Editing a nanobody against a bacterial phosphoesterase

The starting design is a 125-residue nanobody that sits on a bacterial phosphoesterase mainly through two of its binding loops, CDR2 and CDR3. A computer model supplies every structure and every effect on binding described here, and none has been measured.

Target sequence: MVTIQKKNKYRVGILSDTHGLLRNCIYKAFAKVDLIIHAGDVGGTAVLRELEKLAPVVAVKGNTDGNWAADAIPAFEMVSVGEIMIYVLHDLMQLDLDAGSAGVDVVVSGHTHQPCIEEKNGVLFLNPGSVGPRRFDYPISAALLEINDGRLSPKILTF

Starting nanobody: QVQLVESGGGSVQAGGSLRLSCAASGNIPDDFIFGWFRQGPGKEREGVASIRPAYGITYYTDSVKGRFTISQDNAKNTIYLQMNSLKPEDTAMYFCAGLRGGWSQARLPSFYDYWGRGTQVTVSS

The predicted pose of the binder on its target:
């Protein structure tokens, strides 16, 4: 479990499915975030090292992350940002808990490469899409989650 | 060069508390990461808690969450591990460690560059 606190306001940069490519637009988009969440299919340690130049990185492994990710990053992670509880996993279809009953406020996932913001039963489901290599006609996208005294303001960023 | 010296280990009965200290000296980067690790009898060294004080970010392994607290003093020279509700399975040699890398590396001992000598914690039933 990862915890970040001591502030009333947080900016969380959220990205996924980089597949070894970190696009230059991320450096500007995440320039002032307090935390970066990577929802998997990272594609190697170089992506994480570049992101770490901007803010602390919490990453989970995706289905294409091989032996390099083995014990280095977990399959899922629980992150507390102030009083907001965020559950991070790569493939939403593998969610094995009831987020509302577990006290989770936000579920962050990737895998589909399609950005999505949806609230269901008091839980915010957020997929940032992909900033990696373009696939089909899917957008190149990431997300920002602003947390202000417990209020959530999610936003998809399209590049 | 970073030097880490642990203290505060000892023997305690189950349910008791101990506070470990890690005194840090030398050329310590502003964004340095500190970790507490432990190695029980016949076991591999495992992560317990980590802190990156510059960002106010912490990590706890599941078995100690809610019982242990990692913190830094105001002078930024000492990292603490407050251990409450101690159990016999918490018996281990406890190590303070330091990492120049990024937070994504903070949970595994293999990424840490600097190590203290350790302090023994023994919890009797």
């Amino acid at each position: 479990m990862v915890t970040i606190q001591k502030k009333n306001k947080y900016r969380v940069g959220i990205l996924s499915d980089t597949h070894g490519l970190l696009r230059n637009c991320i450096y500007k988009a995440f320039a002032k975030v307090d935390l970066i969440i990577h929802a998997g299919d990272v594609g190697g340690t170089a992506v994480l090292r570049e992101l770490e130049k901007l803010a602390p990185v919490v990453a989970v492994k995706g289905n294409t992350d091989g032996n390099w990710a083995a014990d280095a990053i977990p399959a899922f992670e629980m992150v507390s940002v102030g009083e907001i509880m965020i559950y991070v996993l790569h493939d939403l279809m593998q969610l094995d808990l009831d987020a509302g009953s577990a006290g989770v406020d936000v579920v962050v996932s990737g895998h589909t490469h399609q950005p999505c913001i949806e609230e269901k039963n008091g839980v915010l489901f957020l997929n940032p899409g992909s900033v990696g290599p373009r696939r089909f006609d899917y957008p190149i996208s990431a997300a920002l989650l602003e947390i202000n005294d417990g209020r959530l303001s999610p936003k998809i960023l399209t590049f | 060069q970073v030097q880490l010296v642990e203290s505060g280990g000892g023997s305690v009965q189950a349910g008791g508390s101990l506070r470990l200290s890690c005194a840090a000296s030398g050329n310590i980067p502003d964004d340095f990461i500190f970790g507490w690790f432990r190695q029980g009898p016949g076991k591999e060294r495992e992560g317990v808690a980590s802190i990156r004080p510059a960002y106010g970010i912490t990590y706890y392994t599941d078995s100690v969450k809610g019982r242990f607290t990692i913190s830094q003093d105001n002078a930024k020279n000492t990292i603490y591990l407050q251990m409450n509700s101690l159990k016999p399975e918490d018996t281990a040699m406890y190590f303070c460690a330091g990492l120049r890398g990024g937070w994504s590396q903070a949970r595994l001992p293999s990424f840490y560059d600097y190590w203290g000598r350790g302090t023994q914690v023994t919890v009797s039933s």

Residues are numbered sequentially along each chain, not by an antibody scheme. CDR2 and the adjoining framework lie along the target's first strand, where the binder's Thr58 and Tyr60 make backbone hydrogen bonds with Thr3 and Met1. The binder's Tyr55, Ile57 and Trp103 gather around the target's Pro56, the latter two also touching Val2. The target's Glu52 forms a salt bridge with the binder's Arg52 and hydrogen bonds with Trp103 and Ser104. Further along CDR3, Arg107 reaches the target's Pro74 and Glu77, and Leu108 rests on its Asp71 and Ala72.

Each step edits the parent sequence, meaning the best design so far, and is judged against it.

Applied to the starting design, G56D is predicted to favor binding. Gly56 in CDR2 has no side chain and only grazes the target from Thr3 to Lys6. Aspartate lies against Lys6 and forms a salt bridge with it, so the gain probably comes from giving that positive charge a partner. Asp56 joins the parent sequence.

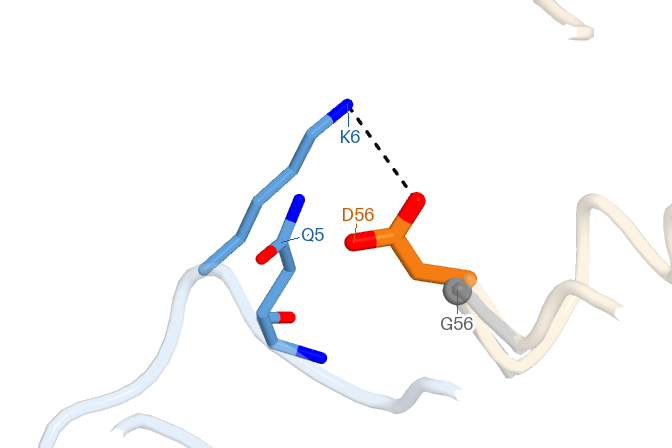
G56D beside the target's Gln5 and Lys6, with the old residue in gray, the new one in orange and target residues in blue. These views use one predicted model apiece and draw its polar contacts as dashes; a bond that most other predictions lack is treated as absent in the text.

Should Y55H and S104Y be made together, predicted recognition of the target improves. Histidine at binder position 55 leans on the target's Pro56 just as tyrosine does. In CDR3, Tyr104 gives up the serine's side-chain hydrogen bond to the target's Glu52, keeps the backbone one, and lays its ring against Leu48 and Glu52. Covering that helix surface is a plausible source of the gain, though this step cannot separate the two edits. Both are carried forward.

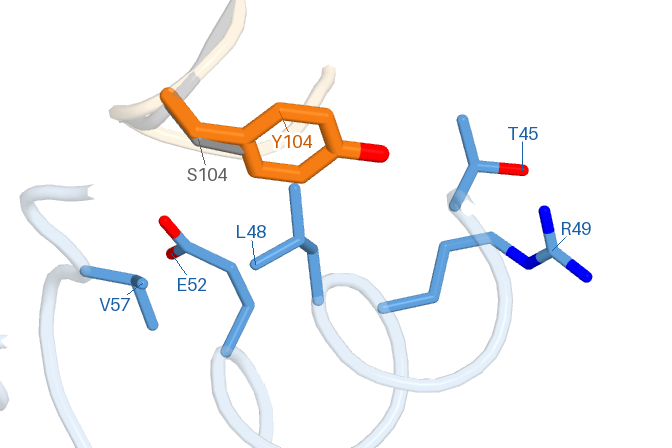
S104Y among the target's Thr45, Leu48, Arg49, Glu52 and Val57.

The complex between the target and the H55I, D56I variant is predicted to hold together far less tightly than that of the parent sequence. The binder's Ile55 still touches the target's Pro56, and Ile56 still touches Lys6. Isoleucine, however, can supply neither the aspartate's salt bridge nor its hydrogen bond to the Lys6 backbone. Losing these polar contacts is the likeliest cause, although H55I may contribute. Neither edit is kept.

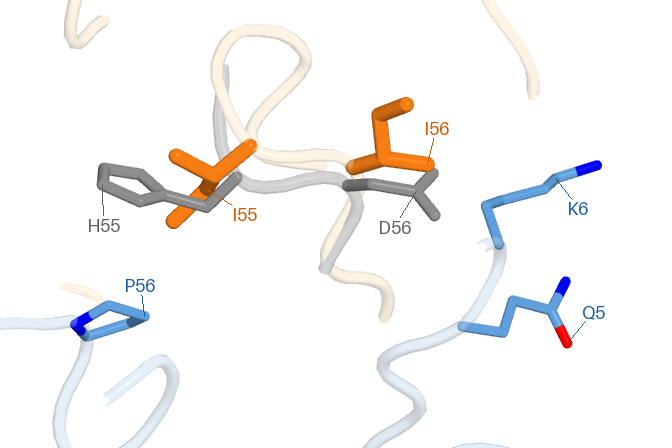
H55I and D56I with the target's Gln5, Lys6 and Pro56.

Engineered into the parent sequence, Y59F leaves predicted binding about the same. The edit removes a hydroxyl from a CDR2 ring that only skims the target's Met1, Val2 and Glu77, and phenylalanine skims the same residues. The hydroxyl seems to do little at the interface, and Tyr59 stays.

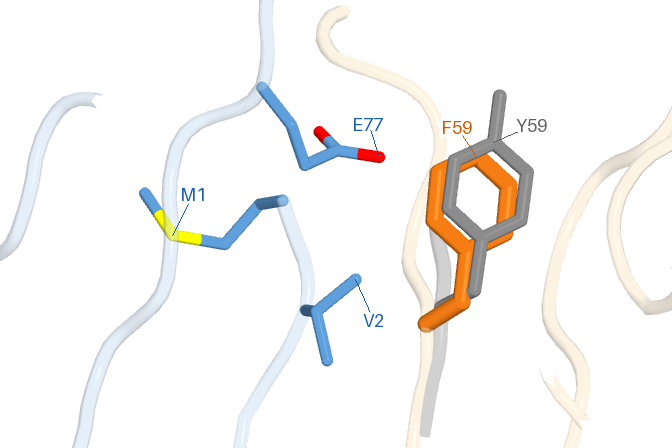
Y59F near the target's Met1, Val2 and Glu77.

I57N in the binder, when compared with the parent sequence, produces much looser predicted binding. Ile57 sits against the target's Val2, a nonpolar side chain on the first strand. Asparagine is similar in size, but its amide needs hydrogen-bond partners that such a surface is unlikely to offer. The model cannot place this variant reliably, so that explanation rests on the parent's structure. Ile57 is retained.

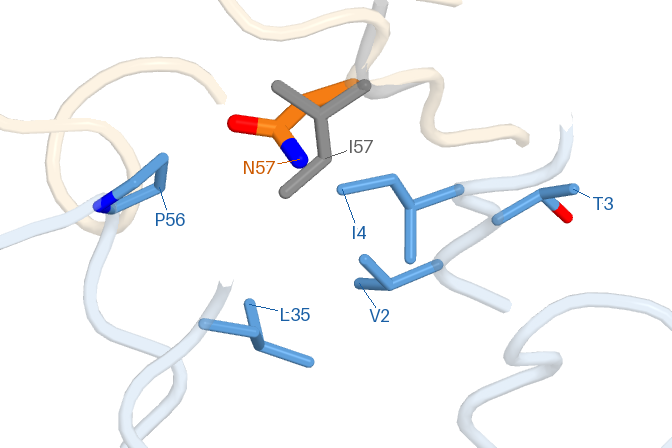
I57N laid onto the parent's pose, with the target's Val2, Thr3, Ile4, Leu35 and Pro56.

Here D56G and Y104R are examined together. Predicted binding is greatly diminished by them. Glycine gives up the salt bridge and hydrogen bond to the target's Lys6, while Arg104 finds no stable contact to replace the tyrosine's hold on Leu48 and Glu52. Other binder residues shift too: Trp103 leaves the target's Pro56 and Glu52 for Thr45, and Ile57 slides from Val2 to Ile4. With both loops disturbed, the loss cannot be divided between the edits, and both are dropped.

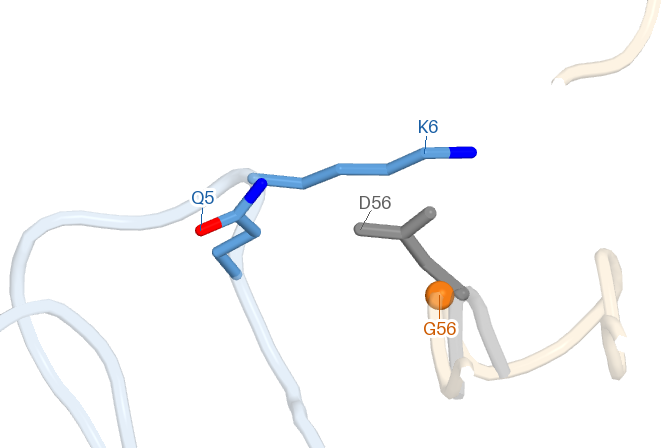
D56G beside the target's Gln5 and Lys6.

Applied to the parent sequence, R107W with L108E is expected to disfavor binding. Trp107 keeps the arginine's contact with the target's Pro74 and adds Ile73. Glu108, however, trades the leucine's packing on Asp71 and Ala72 for a negative charge close to the negative Asp71. The binder's Tyr104 also loses its backbone hydrogen bond to Glu52. Repulsion is a reasonable suspect, but neither edit is tested alone, and the parent sequence stands.

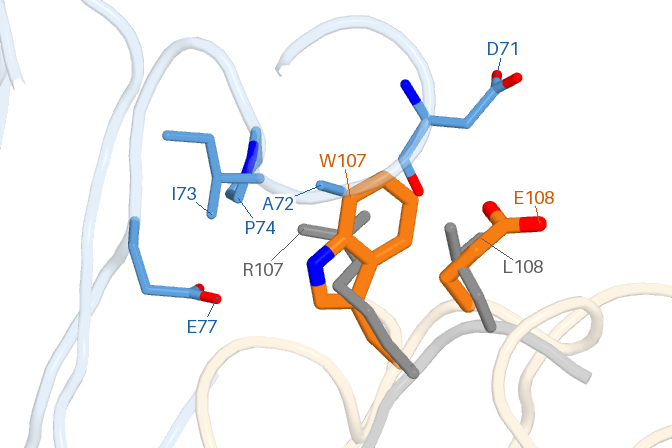
R107W and L108E with the target's Asp71, Ala72, Ile73, Pro74 and Glu77.

Should Y104R be made by itself, predicted recognition of the target deteriorates sharply. Arginine might seem a natural partner for the target's Glu52, yet it again settles on nothing. The binder's Trp103 moves from Pro56 and Glu52 to Thr45 and Leu48, and Ile57 again exchanges Val2 for Ile4. This edit alone is therefore enough to rearrange the interface, perhaps because a flexible, charged side chain cannot seat CDR3 on the helix as a ring does. Tyr104 stays.

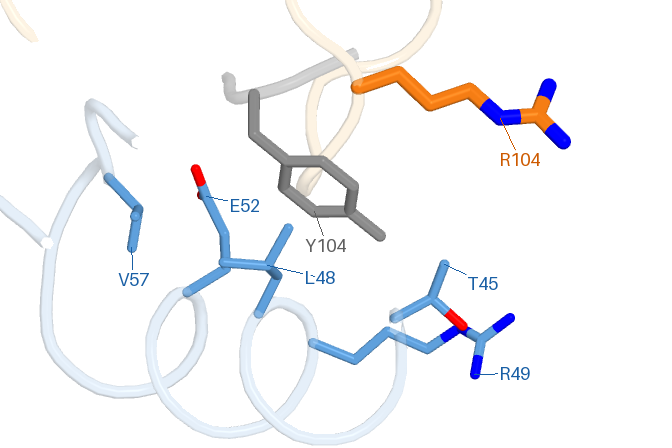
Y104R among the target's Thr45, Leu48, Arg49, Glu52 and Val57.

The complex between the target and the G102D, L108T variant is predicted to be tighter than that of the parent sequence. Thr108 loses the leucine's contact with the target's Ala72, but stays against Asp71 and hydrogen-bonds to its backbone. A small, neutral hydroxyl-bearing side chain plausibly suits this polar spot. Asp102 presses against the target's Glu52, which glycine hardly reaches, and so brings like charges together. The contacts do not make clear whether Asp102 helps or is merely tolerated. Both edits enter the parent sequence.

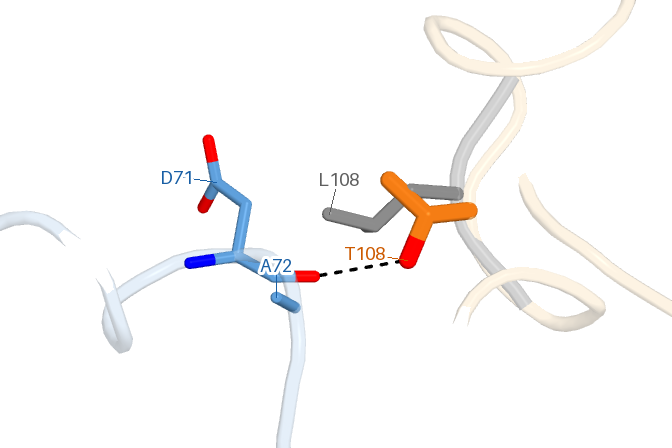
L108T beside the target's Asp71 and Ala72.

Engineered into this updated parent sequence, Y59F preserves predicted binding at about the same level. Either ring again makes only glancing contact with the target's Met1, Val2 and Glu77. The same result in two backgrounds supports the view that the hydroxyl is dispensable, but with nothing gained, Tyr59 remains.

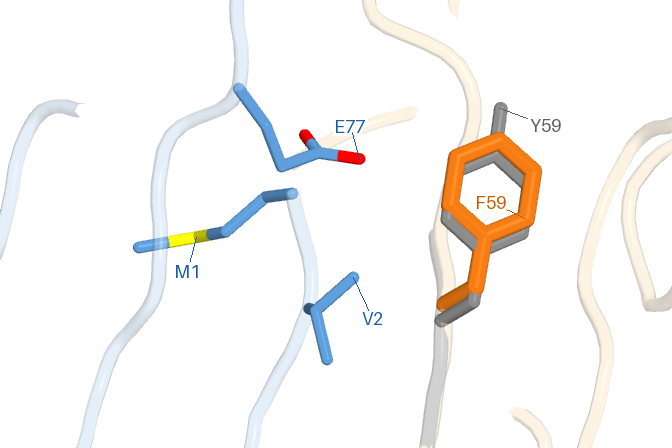
Y59F alongside the target's Met1, Val2 and Glu77.

I57N and R107K in the binder, when compared with the parent sequence, produce far looser predicted binding. In the parent, Ile57 covers the target's Val2 and Pro56, while Arg107 rests on Pro74 and forms a salt bridge with Glu77. The variant has no trustworthy pose, so whether lysine could keep that bridge is unknown. Since I57N alone causes a large loss in an earlier parent, this step says little about R107K. Neither edit is adopted.

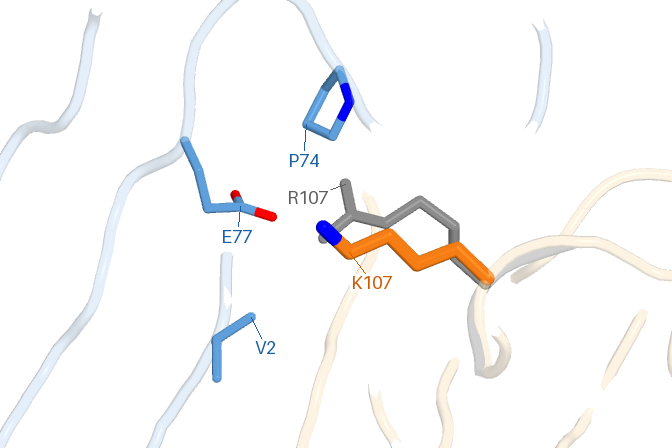
R107K laid onto the parent's pose, with the target's Val2, Pro74 and Glu77.

Here Y104I is examined. Predicted binding is diminished by it. Tyrosine in this parent spans the target's Leu48, Glu52 and Ala72, whereas isoleucine keeps the backbone hydrogen bond to Glu52 but packs against the target's Val57, Ala59 and Ile73. The binder's Arg107 loses Pro74 and Thr108 loses its hold on Asp71, although Asp56 regains a hydrogen bond to the Lys6 backbone. Nonpolar character alone seems insufficient, and the branched shape may seat the rest of CDR3 less well. The edit is set aside.

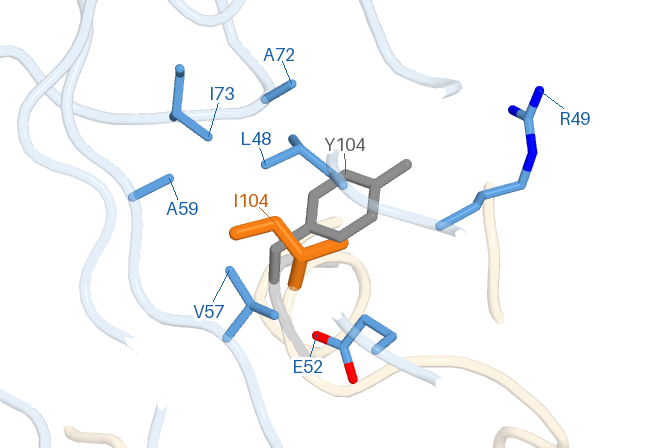
Y104I with the target's Leu48, Arg49, Glu52, Val57, Ala59, Ala72 and Ile73.

Applied to the parent sequence, H55M with I57W is predicted to disfavor binding strongly. Both original residues rest on the target's Pro56, and Ile57 also touches Val2. Tryptophan is hydrophobic but much bulkier than isoleucine, and may not fit a patch already shared with the binder's Trp103. Crowding is only a guess, because no dependable pose emerges and the methionine could also be responsible. His55 and Ile57 remain.

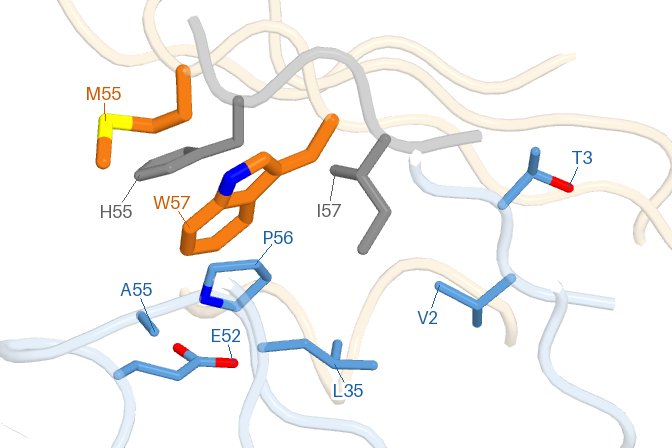
H55M and I57W with the target's Val2, Thr3, Leu35, Glu52, Ala55 and Pro56.

Should Y104S be made, restoring the starting residue, predicted recognition of the target deteriorates greatly. Serine keeps the backbone hydrogen bond to the target's Glu52 but loses the ring's packing on Leu48, Glu52 and Ala72. The binder's Thr108 also stops packing against Asp71. This single edit shows that the side chain at 104 matters, and suggests that S104Y drives the earlier gain made alongside Y55H. Tyr104 is kept.

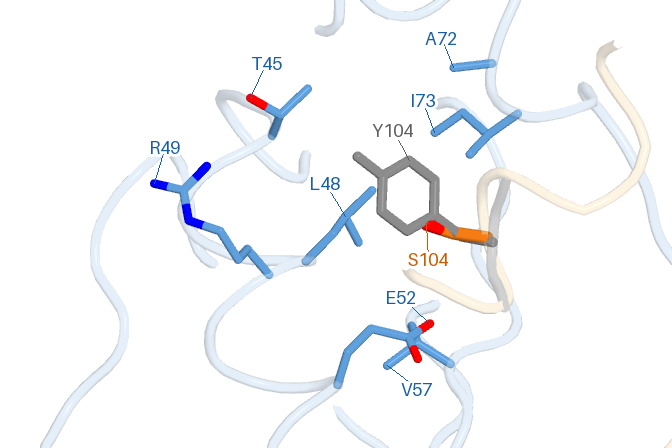
Y104S among the target's Thr45, Leu48, Arg49, Glu52, Val57, Ala72 and Ile73.

The complex between the target and the D56G, Y104S variant is expected to be much weaker than that of the parent sequence. Gly56 gives up the salt bridge with the target's Lys6, and Ser104 again keeps only its backbone bond to Glu52, with Thr108 easing off Asp71. Y104S already causes a large loss alone, so the glycine's share cannot be read from this result. Both reversions are discarded.

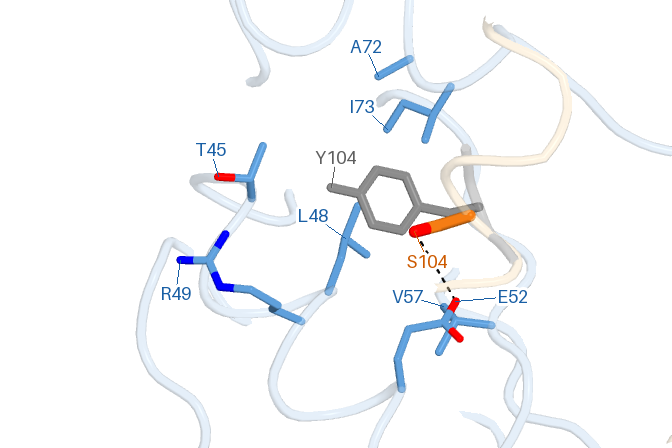
Y104S with the target's Leu48, Glu52, Ala72 and neighboring residues.

Engineered into the parent sequence, Y104F roughly preserves predicted binding. Phenylalanine keeps the packing on the target's Leu48 and Glu52 and the backbone hydrogen bond, while touching Arg49 in place of Ala72. Taken with the serine, arginine and isoleucine variants, this suggests that the aromatic ring is what counts and the hydroxyl adds little. The parent sequence keeps tyrosine.

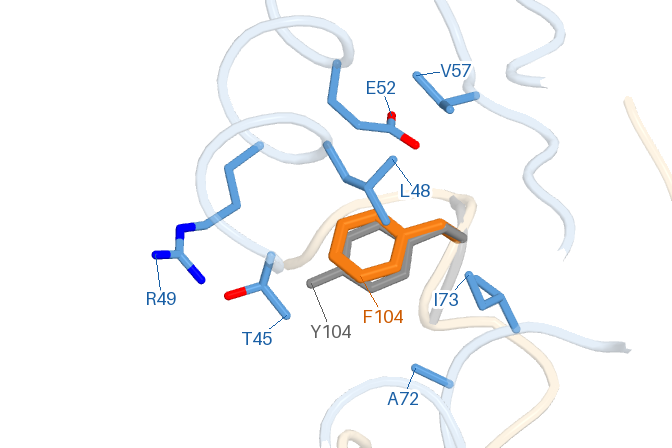
Y104F among the target's Thr45, Leu48, Arg49, Glu52, Val57, Ala72 and Ile73.

W103V and Y104F in the binder, when compared with the parent sequence, produce much looser predicted binding. Trp103 covers the target's Val2 and Pro56 and bonds through its backbone to Glu52, whereas the small valine only brushes Arg49 and Glu52. Phe104 still lies on the helix but loses its backbone hydrogen bond. The binder's Asp102 also leaves Glu52, and Ile57 shifts from Val2 to Ile4. Because Y104F alone is neutral, the loss points to W103V, probably through removal of the broad ring that fills the space beside CDR2. Neither edit is kept.

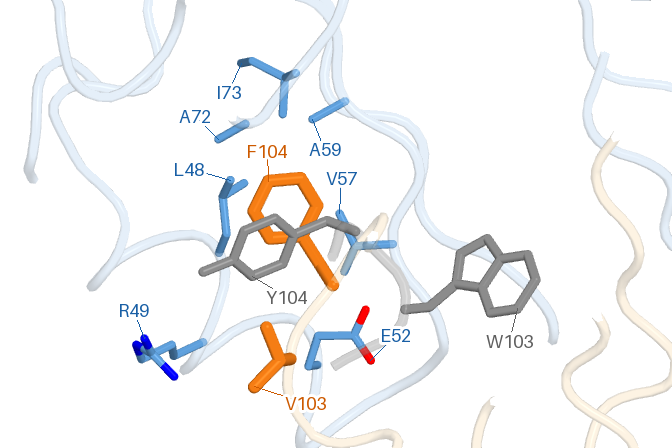
W103V and Y104F with the target's Leu48, Arg49, Glu52, Val57, Ala59, Ala72 and Ile73.

Here H55T and D56I are examined together. Predicted binding is greatly diminished by them. Thr55 maintains contact with the target's Pro56, and Ile56 lies against Lys6 without a salt bridge. Both variants containing D56I thus fare poorly, consistent with a need for negative charge there. Both also replace His55 with a branched residue, so a role for the lost ring cannot be excluded. The parent sequence is unchanged.

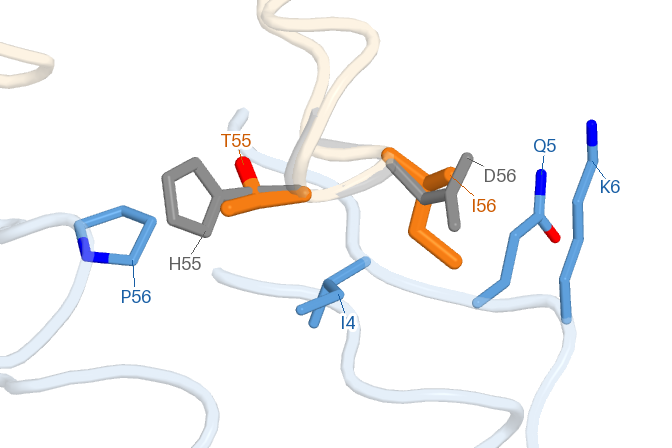
H55T and D56I with the target's Ile4, Gln5, Lys6 and Pro56.

The best design overall carries Y55H, G56D, G102D, S104Y and L108T. It is predicted to bind far better than the starting design, and its interface is modelled with confidence.

Final nanobody: QVQLVESGGGSVQAGGSLRLSCAASGNIPDDFIFGWFRQGPGKEREGVASIRPAHDITYYTDSVKGRFTISQDNAKNTIYLQMNSLKPEDTAMYFCAGLRGDWYQARTPSFYDYWGRGTQVTVSS

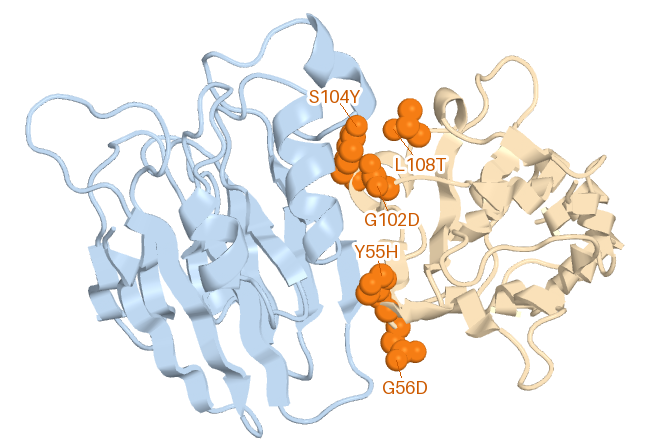
The whole final complex, with the target in pale blue, the binder in pale orange and side chains that differ from the start as orange spheres.

Against this target, the predictions favor a nonpolar core of binder Ile57 and Trp103 over the target's Val2 and Pro56, next to the backbone pairing along its first strand. They favor tyrosine or phenylalanine at binder position 104, lying on Leu48 and Glu52, and aspartate at 56 to pair with Lys6. Thr108 against Asp71, Asp102 and His55 belong to the best design, though each is supported only as part of a pair. That design also retains the salt bridges from binder Arg52 to target Glu52 and from Arg107 to Glu77, while position 59 accepts either tyrosine or phenylalanine.

The predictions argue against asparagine at binder position 57, a small residue such as valine at 103, and serine, arginine or isoleucine at 104. With less certainty, since these edits come only in pairs, they also discourage great bulk at 57, isoleucine in place of Asp56, and a negative charge at 108 facing the target's Asp71.